Designing an antibody Fv against a bacterial DUF5615 domain-containing protein

An arginine on one of this target's helices offers a long side chain to lean against and a positive tip to pair with. The starting antibody meets it with the light chain (LC), while the heavy chain (HC) covers a nearby strand and loops. All structures and binding outcomes here are computed estimates, and none has been measured.

Target: MKVLLDECVPRKFAALLPGHSVTTVVQAGWKGIANGELLKTASENFDVFISVDRNISFQLNVYAVPVAIIVIHSLSTRLKDIQKFAPAVLKILEQPLTKNFYHVGD

Starting design: VH: EVKLVESGGDLVKPGGSLKLSCAASGFTFDNYWMSWVRQTPDKRLEWVATIIFVGSPTYYPDSVKGRFTISRDNAKNTLYLQMSSLKSEDTAMYYCARGSSQYFYAMDYWGQGTTVTVSS VL: DIELTQSPSSLTVTAGEKVTMSCKSSQSLDYDDDDDLVLTWYQQKPGQPPKLLIYWASTRDSGVPDRFTGSGSGRDFTLTISSVQAEDLAVYYCQNDDVKSSTFGAGTKLELK

Predicted starting complex, target first:
Amino acid sequence: MKVLLDECVPRKFAALLPGHSVTTVVQAGWKGIANGELLKTASENFDVFISVDRNISFQLNVYAVPVAIIVIHSLSTRLKDIQKFAPAVLKILEQPLTKNFYHVGD
Amino acid sequence: EVKLVESGGDLVKPGGSLKLSCAASGFTFDNYWMSWVRQTPDKRLEWVATIIFVGSPTYYPDSVKGRFTISRDNAKNTLYLQMSSLKSEDTAMYYCARGSSQYFYAMDYWGQGTTVTVSS
Amino acid sequence: DIELTQSPSSLTVTAGEKVTMSCKSSQSLDYDDDDDLVLTWYQQKPGQPPKLLIYWASTRDSGVPDRFTGSGSGRDFTLTISSVQAEDLAVYYCQNDDVKSSTFGAGTKLELK
């Protein structure tokens, strides 16, 4: 799948998602764009967005989201603290996805 | 086997135009960012253009912005570089390169190149 | 913007020797995290296109022998070949990434006696 990592997700998390094409928001030149606008812009190129922003569901209409969204719930967003969730993220990516929220973590 | 084959390099006069092609095979083309990188006669490497999966957005250095256009045809597995207003400093070997799936700025496969010479 | 200075411009060594080459950046190559360095190394053998060796300063691409080691941080990066083989004769380029531009060093040419 074509995966977009939110700005706060460490880019080396991409190395934990083999078999997928991973791009970060910063690499695409989309730093600082609000989540709603970002996802509309990204929907032409990406199948799934991965975020650590717990508030993203309050900002978006669940039935109108343009891509599948995976939210990683962790106290810290550093690679050493979120890398343990990569197997669960991969399991979600290996199934048919709907344009909805998927949750991973604590 | 991943293959990238460039074509369309030629001798052109300053101010001229040229379109390069890159035929891709051995991978799912539309899953990859694609780039053009050139190598000048002094062996320096210069990034020229990058394009995302579906053809937009595109990215250019200031040295070619407005003169060069990168495009792709995913149905034909082909990358293009349209060059116009060519200058002598555009003389180079032009490589087609595939961005890595984990980090597209790291170009993990390169073609053999096609030579563009801009001379009076 | 960012300039990369590679040194030395060329090296002549005997097979089996350890080789170290330098890539120095005019600015720090941090990517919002001190552990996430945006430096790539390529190998270009005579008559061939460049080949990816190392990305993120220290991560080897698939199939790259473990005699190749990238290291460094901030502005100072090195590529080390622990025991040079005949097939390592090439020019080695470093590259930084930037959303608006990508800059290559001028290269370090490795030759055997």
């Amino acid at each position: 799948m074509k995966v977009l990592l939110d700005e706060c997700v460490p880019r080396k998390f991409a190395a934990l998602l083999p078999g997928h094409s991973v791009t970060t928001v910063v690499q695409a030149g989309w730093k600082g764009i609000a989540n709603g606008e970002l996802l509309k812009t990204a929907s032409e190129n990406f199948d799934v967005f991965i975020s650590v922003d717990r508030n993203i569901s309050f900002q978006l209409n669940v039935y109108a989201v343009p891509v599948a969204i995976i939210v990683i719930h962790s106290l810290s967003t550093r690679l050493k603290d979120i890398q343990k969730f990569a197997p669960a993220v991969l399991k979600i990516l290996e199934q048919p996805l709907t344009k909805n929220f998927y949750h991973v973590g604590d | 086997e991943v293959k990238l084959v460039e074509s369309g390099g030629d001798l052109v006069k300053p101010g001229g135009s040229l379109k390069l092609s890159c035929a891709a095979s051995g991978f799912t083309f539309d899953n990859y960012w694609m780039s053009w990188v050139r190598q000048t006669p002094d062996k320096r490497l210069e990034w020229v253009a990058t394009i995302i999966f579906v053809g937009s957005p595109t990215y250019y250095p200031d040295s070619v912005k407005g003169r060069f256009t990168i495009s792709r045809d995913n149905a034909k597995n082909t990358l293009y570089l349209q060059m116009s207003s060519l200058k002598s400093e555009d003389t180079a070997m032009y490589y087609c390169a595939r961005g890595s799936s984990q980090y597209f700025y790291a170009m993990d496969y390169w073609g053999q190149g096609t030579t563009v010479t801009v001379s009076s | 913007d960012i300039e990369l200075t590679q040194s030395p411009s060329s090296l002549t060594v005997t097979a089996g020797e350890k080789v170290t080459m330098s890539c120095k950046s005019s600015q720090s190559l941090d990517y919002d995290d001190d552990d996430d360095l945006v430096l790539t190394w390529y190998q270009q053998k005579p008559g061939q296109p460049p080949k990816l060796l190392i990305y993120w300063a220290s991560t080897r691409d698939s199939g790259v022998p473990d005699r190749f080691t990238g290291s460094g941080s901030g502005r100072d990066f090195t590529l080390t070949i622990s025991s040079v083989q005949a097939e390592d004769l090439a020019v080695y380029y470093c590259q930084n990434d930037d959303v608006k531009s990508s800059t290559f060093g001028a290269g370090t040419k490795l030759e055997l006696k």

Numbering runs sequentially along each chain, without an antibody scheme. Binder residues carry HC or LC, and unlabelled residues are the target's.

1. HC Y103 rests against Q27, which HC Y105 grazes. LC Y31 lies against R11, which LC V38 grazes. What happens with HC Y103W, HC Y105F, LC Y31K and LC V38A?

Prediction: The variant scores below the starting design. HC W103 reaches R11 as well as Q27, but LC K31 loses steady contact, perhaps because a lysine is repelled where a ring could lie along the arginine.

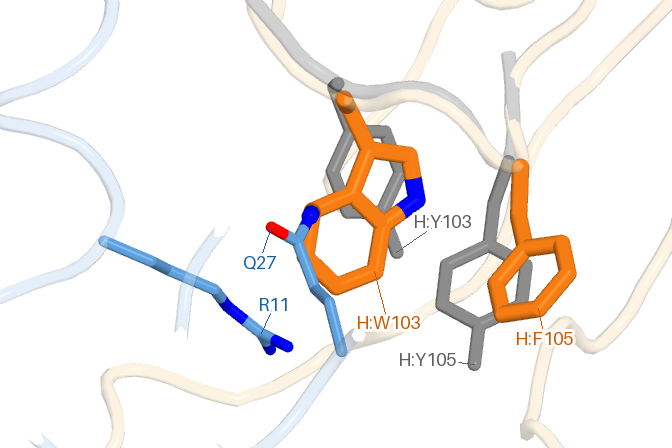
HC Y103W and HC Y105F beside R11 and Q27, with old side chains gray, new ones orange and target residues blue. Dashes in these pictures mark polar contacts in a single prediction; the text follows the consensus of the predictions, so the two can differ.

2. HC V54 touches N45 and hydrogen-bonds to it through its backbone, while HC F104 covers T23 and Q27. How do HC V54D and HC F104Y fare?

Prediction: They are expected to hurt badly. The complex cannot be modelled reliably, so contacts offer no explanation. An aspartate near the acidic E44 is one possible cause.

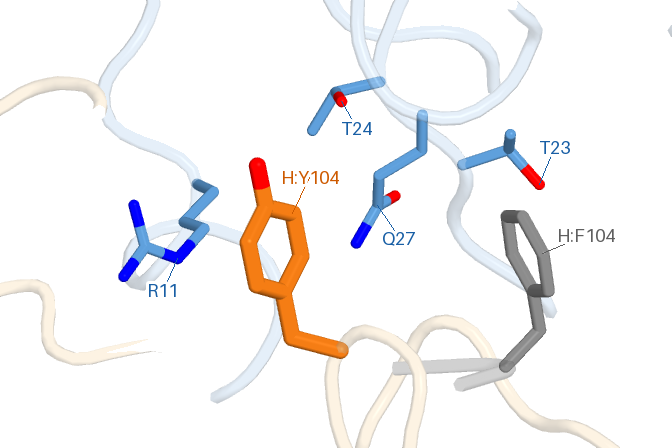
HC F104Y near R11, T23, T24 and Q27, overlaid on the earlier design's pose.

3. HC Y103 still meets Q27, LC V38 skims R11, and LC D98 has no steady partner. What follows from HC Y103G, LC V38S and LC D98Y?

Prediction: The set is computed to be favorable and becomes the best design so far. HC G103 forms a backbone-to-backbone hydrogen bond with V22, and LC S38 hydrogen-bonds to R11. LC D97 gains a salt bridge to R11 and LC Y31 a hydrogen bond to T24, while LC Y98 remains unengaged. Removing the HC ring may let these polar groups approach, outweighing the grip HC F104 loses.

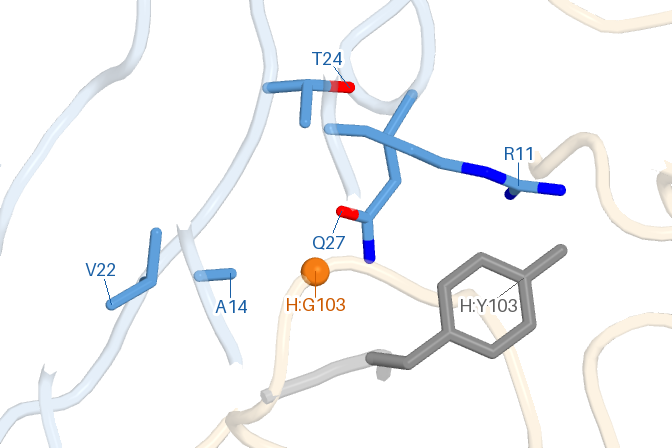
HC Y103G among R11, A14, V22, T24 and Q27.

4. HC I52 contacts N45 and F46, HC V54 holds N45, and HC Y59 hydrogen-bonds to the A28 backbone. LC Y31 touches R11 and V26 and bonds to T24. What about HC I52H, HC V54R, HC Y59M and LC Y31F?

Prediction: This variant falls far below the best design so far, with no dependable binding arrangement. Both tyrosine hydroxyls disappear and two hydrophobic side chains turn polar, so the cause cannot be singled out.

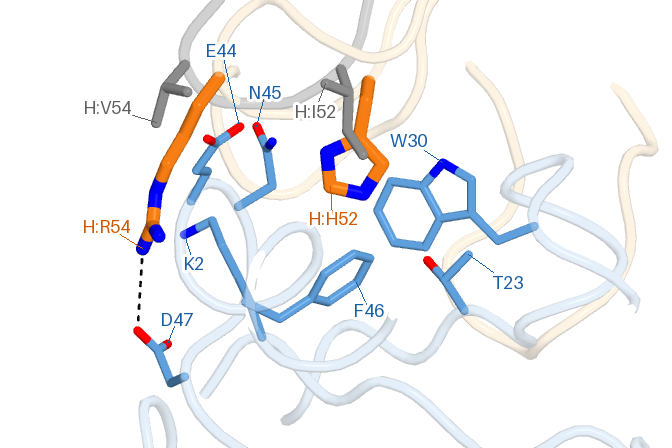
HC V54R and HC I52H near K2, T23, W30, E44, N45, F46 and D47.

5. LC W56 lies against K12 and A15, and LC D97 pairs with R11. LC V99 brushes Q27, and LC D32 makes no steady contact. Where do LC D32E, LC W56T, LC D97E and LC V99P lead?

Prediction: The combination is computed to be unfavorable. LC T56 and LC E97 only graze R11, and the hydrogen bonds from LC Y31 and LC S38 vanish. Threonine probably cannot cover the helix as tryptophan does, and the longer acid may misplace its charge.

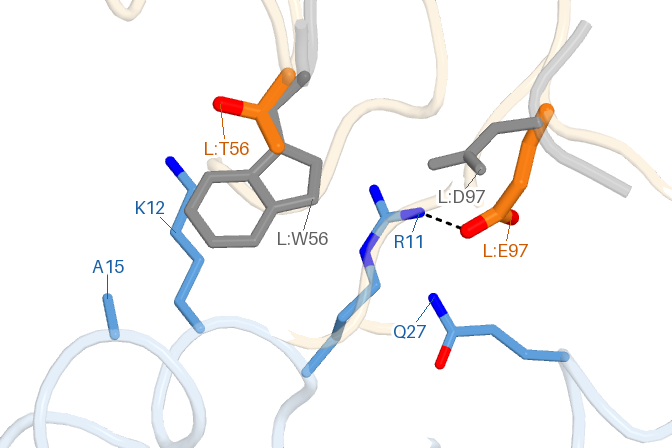
LC W56T and LC D97E with R11, K12, A15 and Q27.

6. HC Y59 and LC K100 hydrogen-bond to the backbones of A28 and G29 respectively, while LC D33 has no steady partner. What do HC Y59F, LC D33T and LC K100E do?

Prediction: A large drop in binding is expected. HC F59 still touches A28, but both hydrogen bonds are gone. Backbone carbonyls need donors, which phenylalanine and glutamate side chains lack, and that may explain the loss.

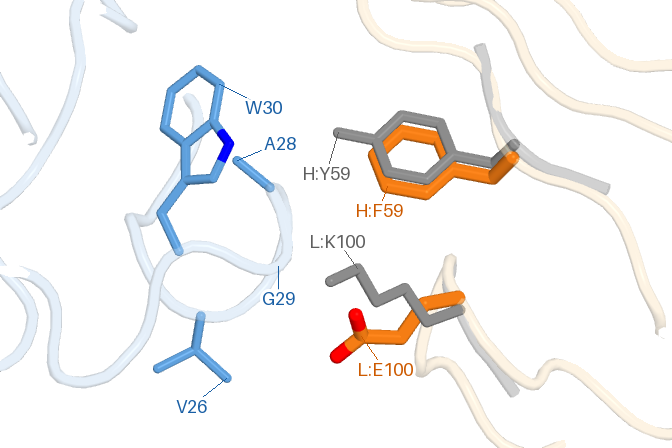
HC Y59F and LC K100E beside V26, A28, G29 and W30.

7. HC F53 nestles among K2, N45 and F46. HC Q102 skims A14, A15, H20 and V22, HC F104 skims R11 and Q27, and LC V99 brushes Q27. What comes of HC F53S, HC Q102N, HC F104P and LC V99T?

Prediction: They are computed to be strongly unfavorable, leaving the antibody's placement uncertain. HC F53S is a plausible culprit, since serine cannot fill the space of a ring.

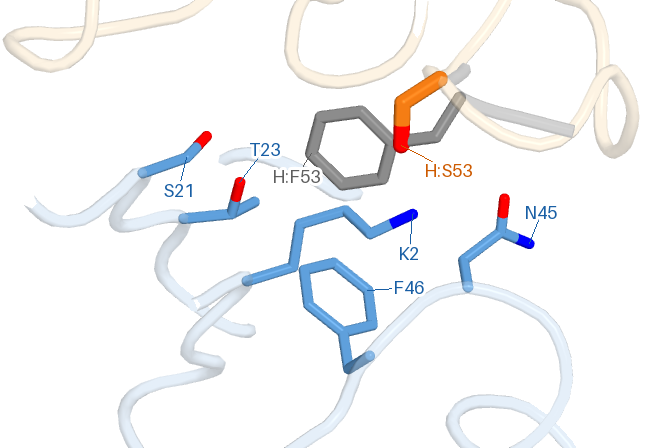
HC F53S near K2, S21, T23, N45 and F46, overlaid on the earlier design's pose.

8. The HC S56 backbone hydrogen-bonds to N45, and LC Y31 spans R11, T24 and V26. How does the interface take HC S56V and LC Y31M?

Prediction: The pair scores far below the best design so far and yields no trustworthy complex. Methionine lacks tyrosine's flat face and hydroxyl, and branched valine may strain the HC turn; either could matter.

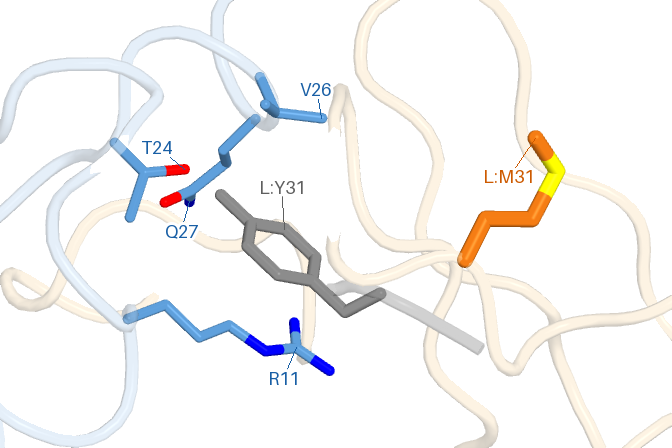
LC Y31M near R11, T24, V26 and Q27, overlaid on the earlier design's pose.

9. LC D36 and LC D97 form salt bridges to R11, and the former also touches K12. HC Y59 bonds to A28, and HC Y105 grazes Q27. What happens with HC Y59I, HC Y105H, LC D36H and LC D97Y?

Prediction: These substitutions are expected to hurt severely, and no reliable arrangement emerges. Removing the arginine's acidic partners is a likely contributor, as is losing the HC Y59 hydroxyl.

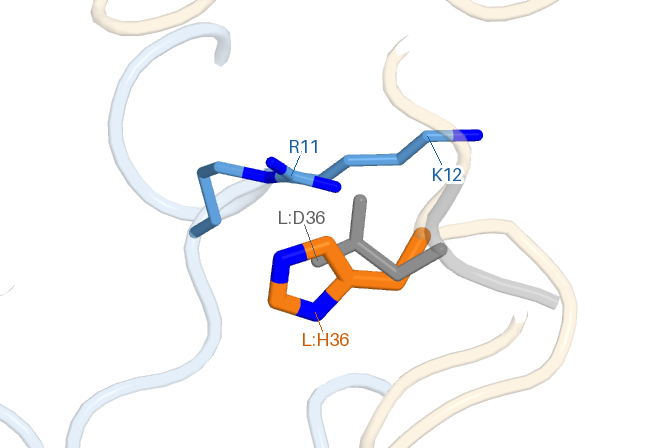
LC D36H beside R11 and K12.

10. HC S101 touches S21 and pairs backbones with V22, while the LC L37 backbone bonds to R11. What is the effect of HC S101N and LC L37Y?

Prediction: The pair is expected to help and is carried forward. HC N101 keeps the same contacts, and LC Y37 only skims R11. The gains lie elsewhere: HC D30 bonds to K2, LC D32 to the R11 backbone, and LC D33 to R78. The benefit may therefore come from the loops resettling.

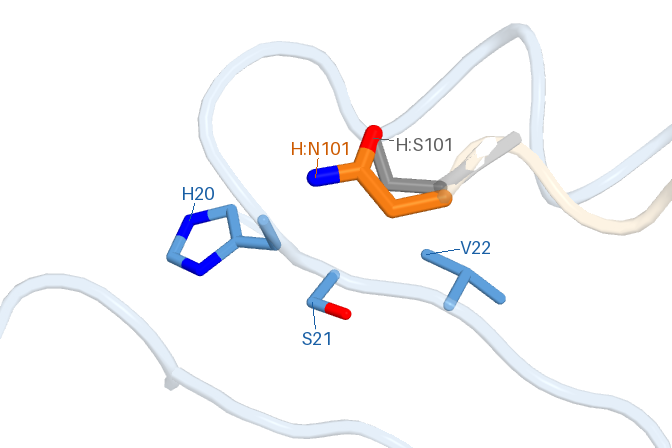
HC S101N alongside H20, S21 and V22.

11. HC N101 lies along S21 and V22, LC Y31 bonds to T24, and LC Y37 grazes R11. What changes with HC N101S, LC Y31F and LC Y37F?

Prediction: This variant scores below the best design so far. LC F31 keeps its contact with R11 and V26 but cannot bond to T24. The HC D30 and LC D32 bonds go too, as does LC D34's contact with R78. The tyrosine hydroxyls may help position the LC loop, though the HC reversion could contribute.

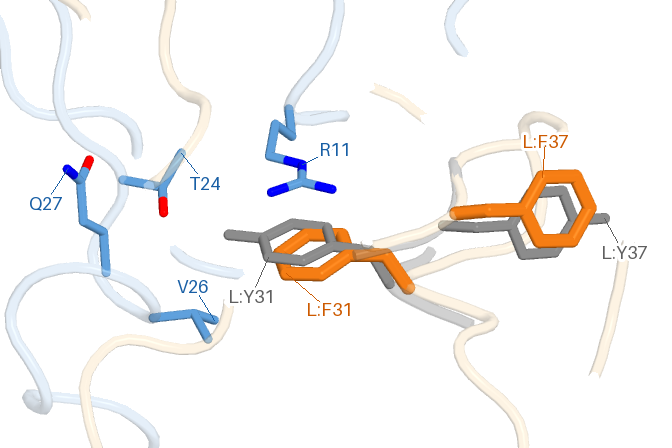
LC Y31F and LC Y37F with R11, T24, V26 and Q27.

12. HC F104 skims R11 and Q27, HC Y105 rests on Q27, LC V99 brushes it, and LC S102 has no steady contact. How do HC F104P, HC Y105W, LC V99T and LC S102T fare?

Prediction: They are computed to be favorable, giving a new best design so far. HC P104 and HC W105 both press against Q27, and the tryptophan hydrogen-bonds to its backbone. HC Q102 bonds to the A15 backbone, although HC G103 and HC D30 lose their bonds. Proline may shape the loop to present the indole. HC F104P and LC V99T also appear in variant 7, shifting suspicion there toward its other substitutions.

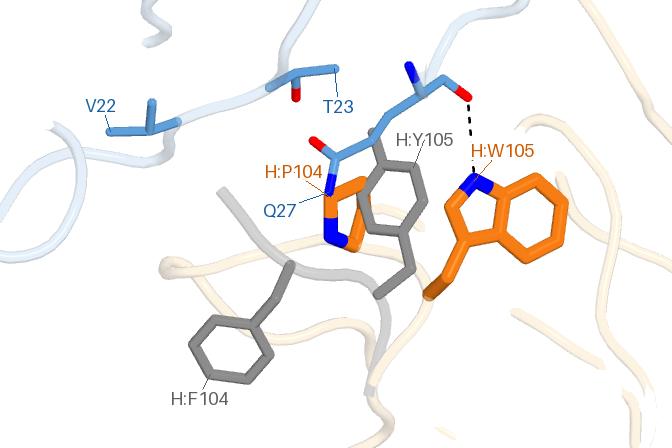
HC F104P and HC Y105W near V22, T23 and Q27, with the old binder overlaid on the new pose.

13. HC F53 contacts K2, S21, N45 and F46, HC V54 contacts E44 and N45, and HC G103 grazes V22 and Q27. LC D34 touches P10, pairs with R78 and bonds to L79. What about HC F53R, HC V54L, HC G103D and LC D34N?

Prediction: The variant lands far below the best design so far. HC R53 bonds to S21, T23 and N45, and HC D103 to R11 and Q27. Yet LC N34 loses the R78 salt bridge, and LC D36 and LC S38 lose their bonds to R11. The new aspartate may simply displace better partners.

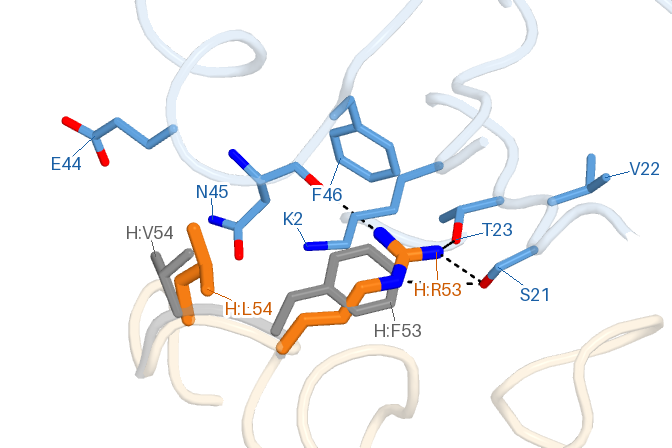
HC F53R and HC V54L among K2, S21, V22, T23, E44, N45 and F46.

14. HC S56 bonds to N45 through its backbone, and HC P57 leans on W30. What follows from HC S56R and HC P57L?

Prediction: The pair is expected to hurt. HC L57 still meets W30 and HC R56 reaches E44, but the backbone bonds from HC positions 54 and 56 to N45 disappear. A bulkier turn may sit less snugly.

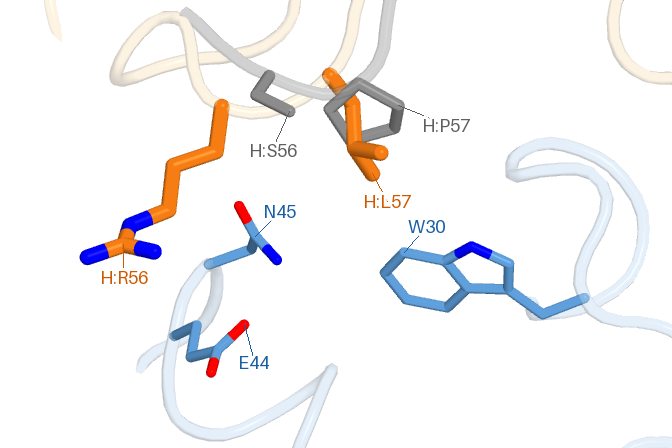
HC P57L and HC S56R beside W30, E44 and N45.

15. HC W33 covers T23 and A28, HC Y59 touches and bonds to A28, and HC G103 skims V22 and Q27. Where do HC W33L, HC Y59M and HC G103S lead?

Prediction: The result is computed to be strongly unfavorable. HC L33 loses steady contact, HC M59 and HC S103 only brush the target, and HC Q102 releases A15. The flexible replacements probably cannot match the aromatic cover around A28.

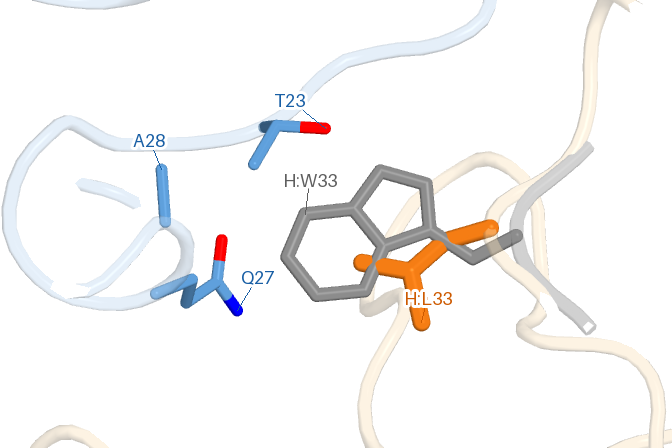
HC W33L near T23, Q27 and A28.

16. HC P57 leans on W30, and LC K100 now simply rests against G29. What do HC P57L and LC K100I do?

Prediction: The variant scores about level with the best design so far, which is retained. HC L57 keeps W30, and LC I100 grazes Q27 through G29. New V26 contacts from LC Y98 and LC T99 may offset losses at E44, N45 and A28. Leucine seems tolerable, making HC S56R the likelier problem in variant 14.

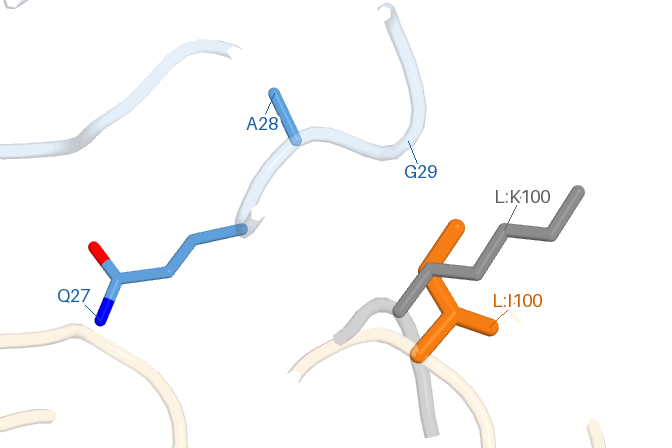
LC K100I beside Q27, A28 and G29.

The overall best is variant 12, predicted to bind far better than the start. It carries HC S101N, Y103G, F104P and Y105W, and LC L37Y, V38S, D98Y, V99T and S102T.

Final design: VH: EVKLVESGGDLVKPGGSLKLSCAASGFTFDNYWMSWVRQTPDKRLEWVATIIFVGSPTYYPDSVKGRFTISRDNAKNTLYLQMSSLKSEDTAMYYCARGSNQGPWAMDYWGQGTTVTVSS VL: DIELTQSPSSLTVTAGEKVTMSCKSSQSLDYDDDDDYSLTWYQQKPGQPPKLLIYWASTRDSGVPDRFTGSGSGRDFTLTISSVQAEDLAVYYCQNDYTKSTTFGAGTKLELK

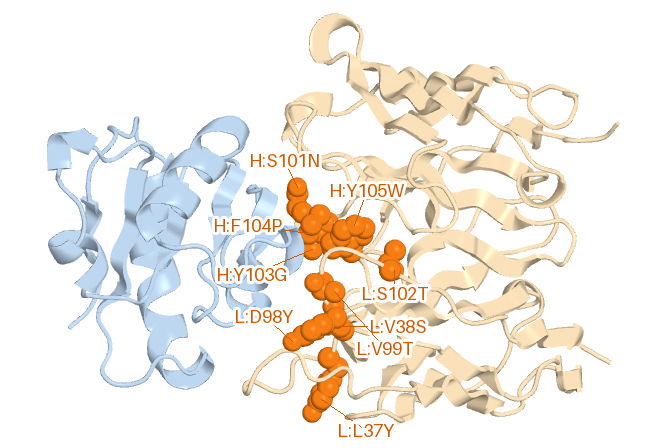
The final complex, with the target pale blue, the binder pale orange and side chains that differ from the start as orange spheres.

What does this target want? Substitutions always come in groups, so individual preferences are inferences. Around R11, K12 and R78, the predictions favor aspartates at LC 34, 36 and 97, serine at LC 38, tyrosine at LC 31 and tryptophan at LC 56. Along T23 to A28, they favor tryptophans at HC 33 and 105, proline at HC 104 and a hydrogen-bonding tyrosine at HC 59, with glycine leaving room at HC 103. Near N45 and F46, they favor phenylalanine at HC 53 and small, uncharged residues at HC 54 and 56.

The predictions argue against stripping the LC acids, removing tyrosine hydroxyls that bond to the target, shrinking the aromatics at HC 33, HC 53 or LC 56, and putting charges into the HC turn beside N45.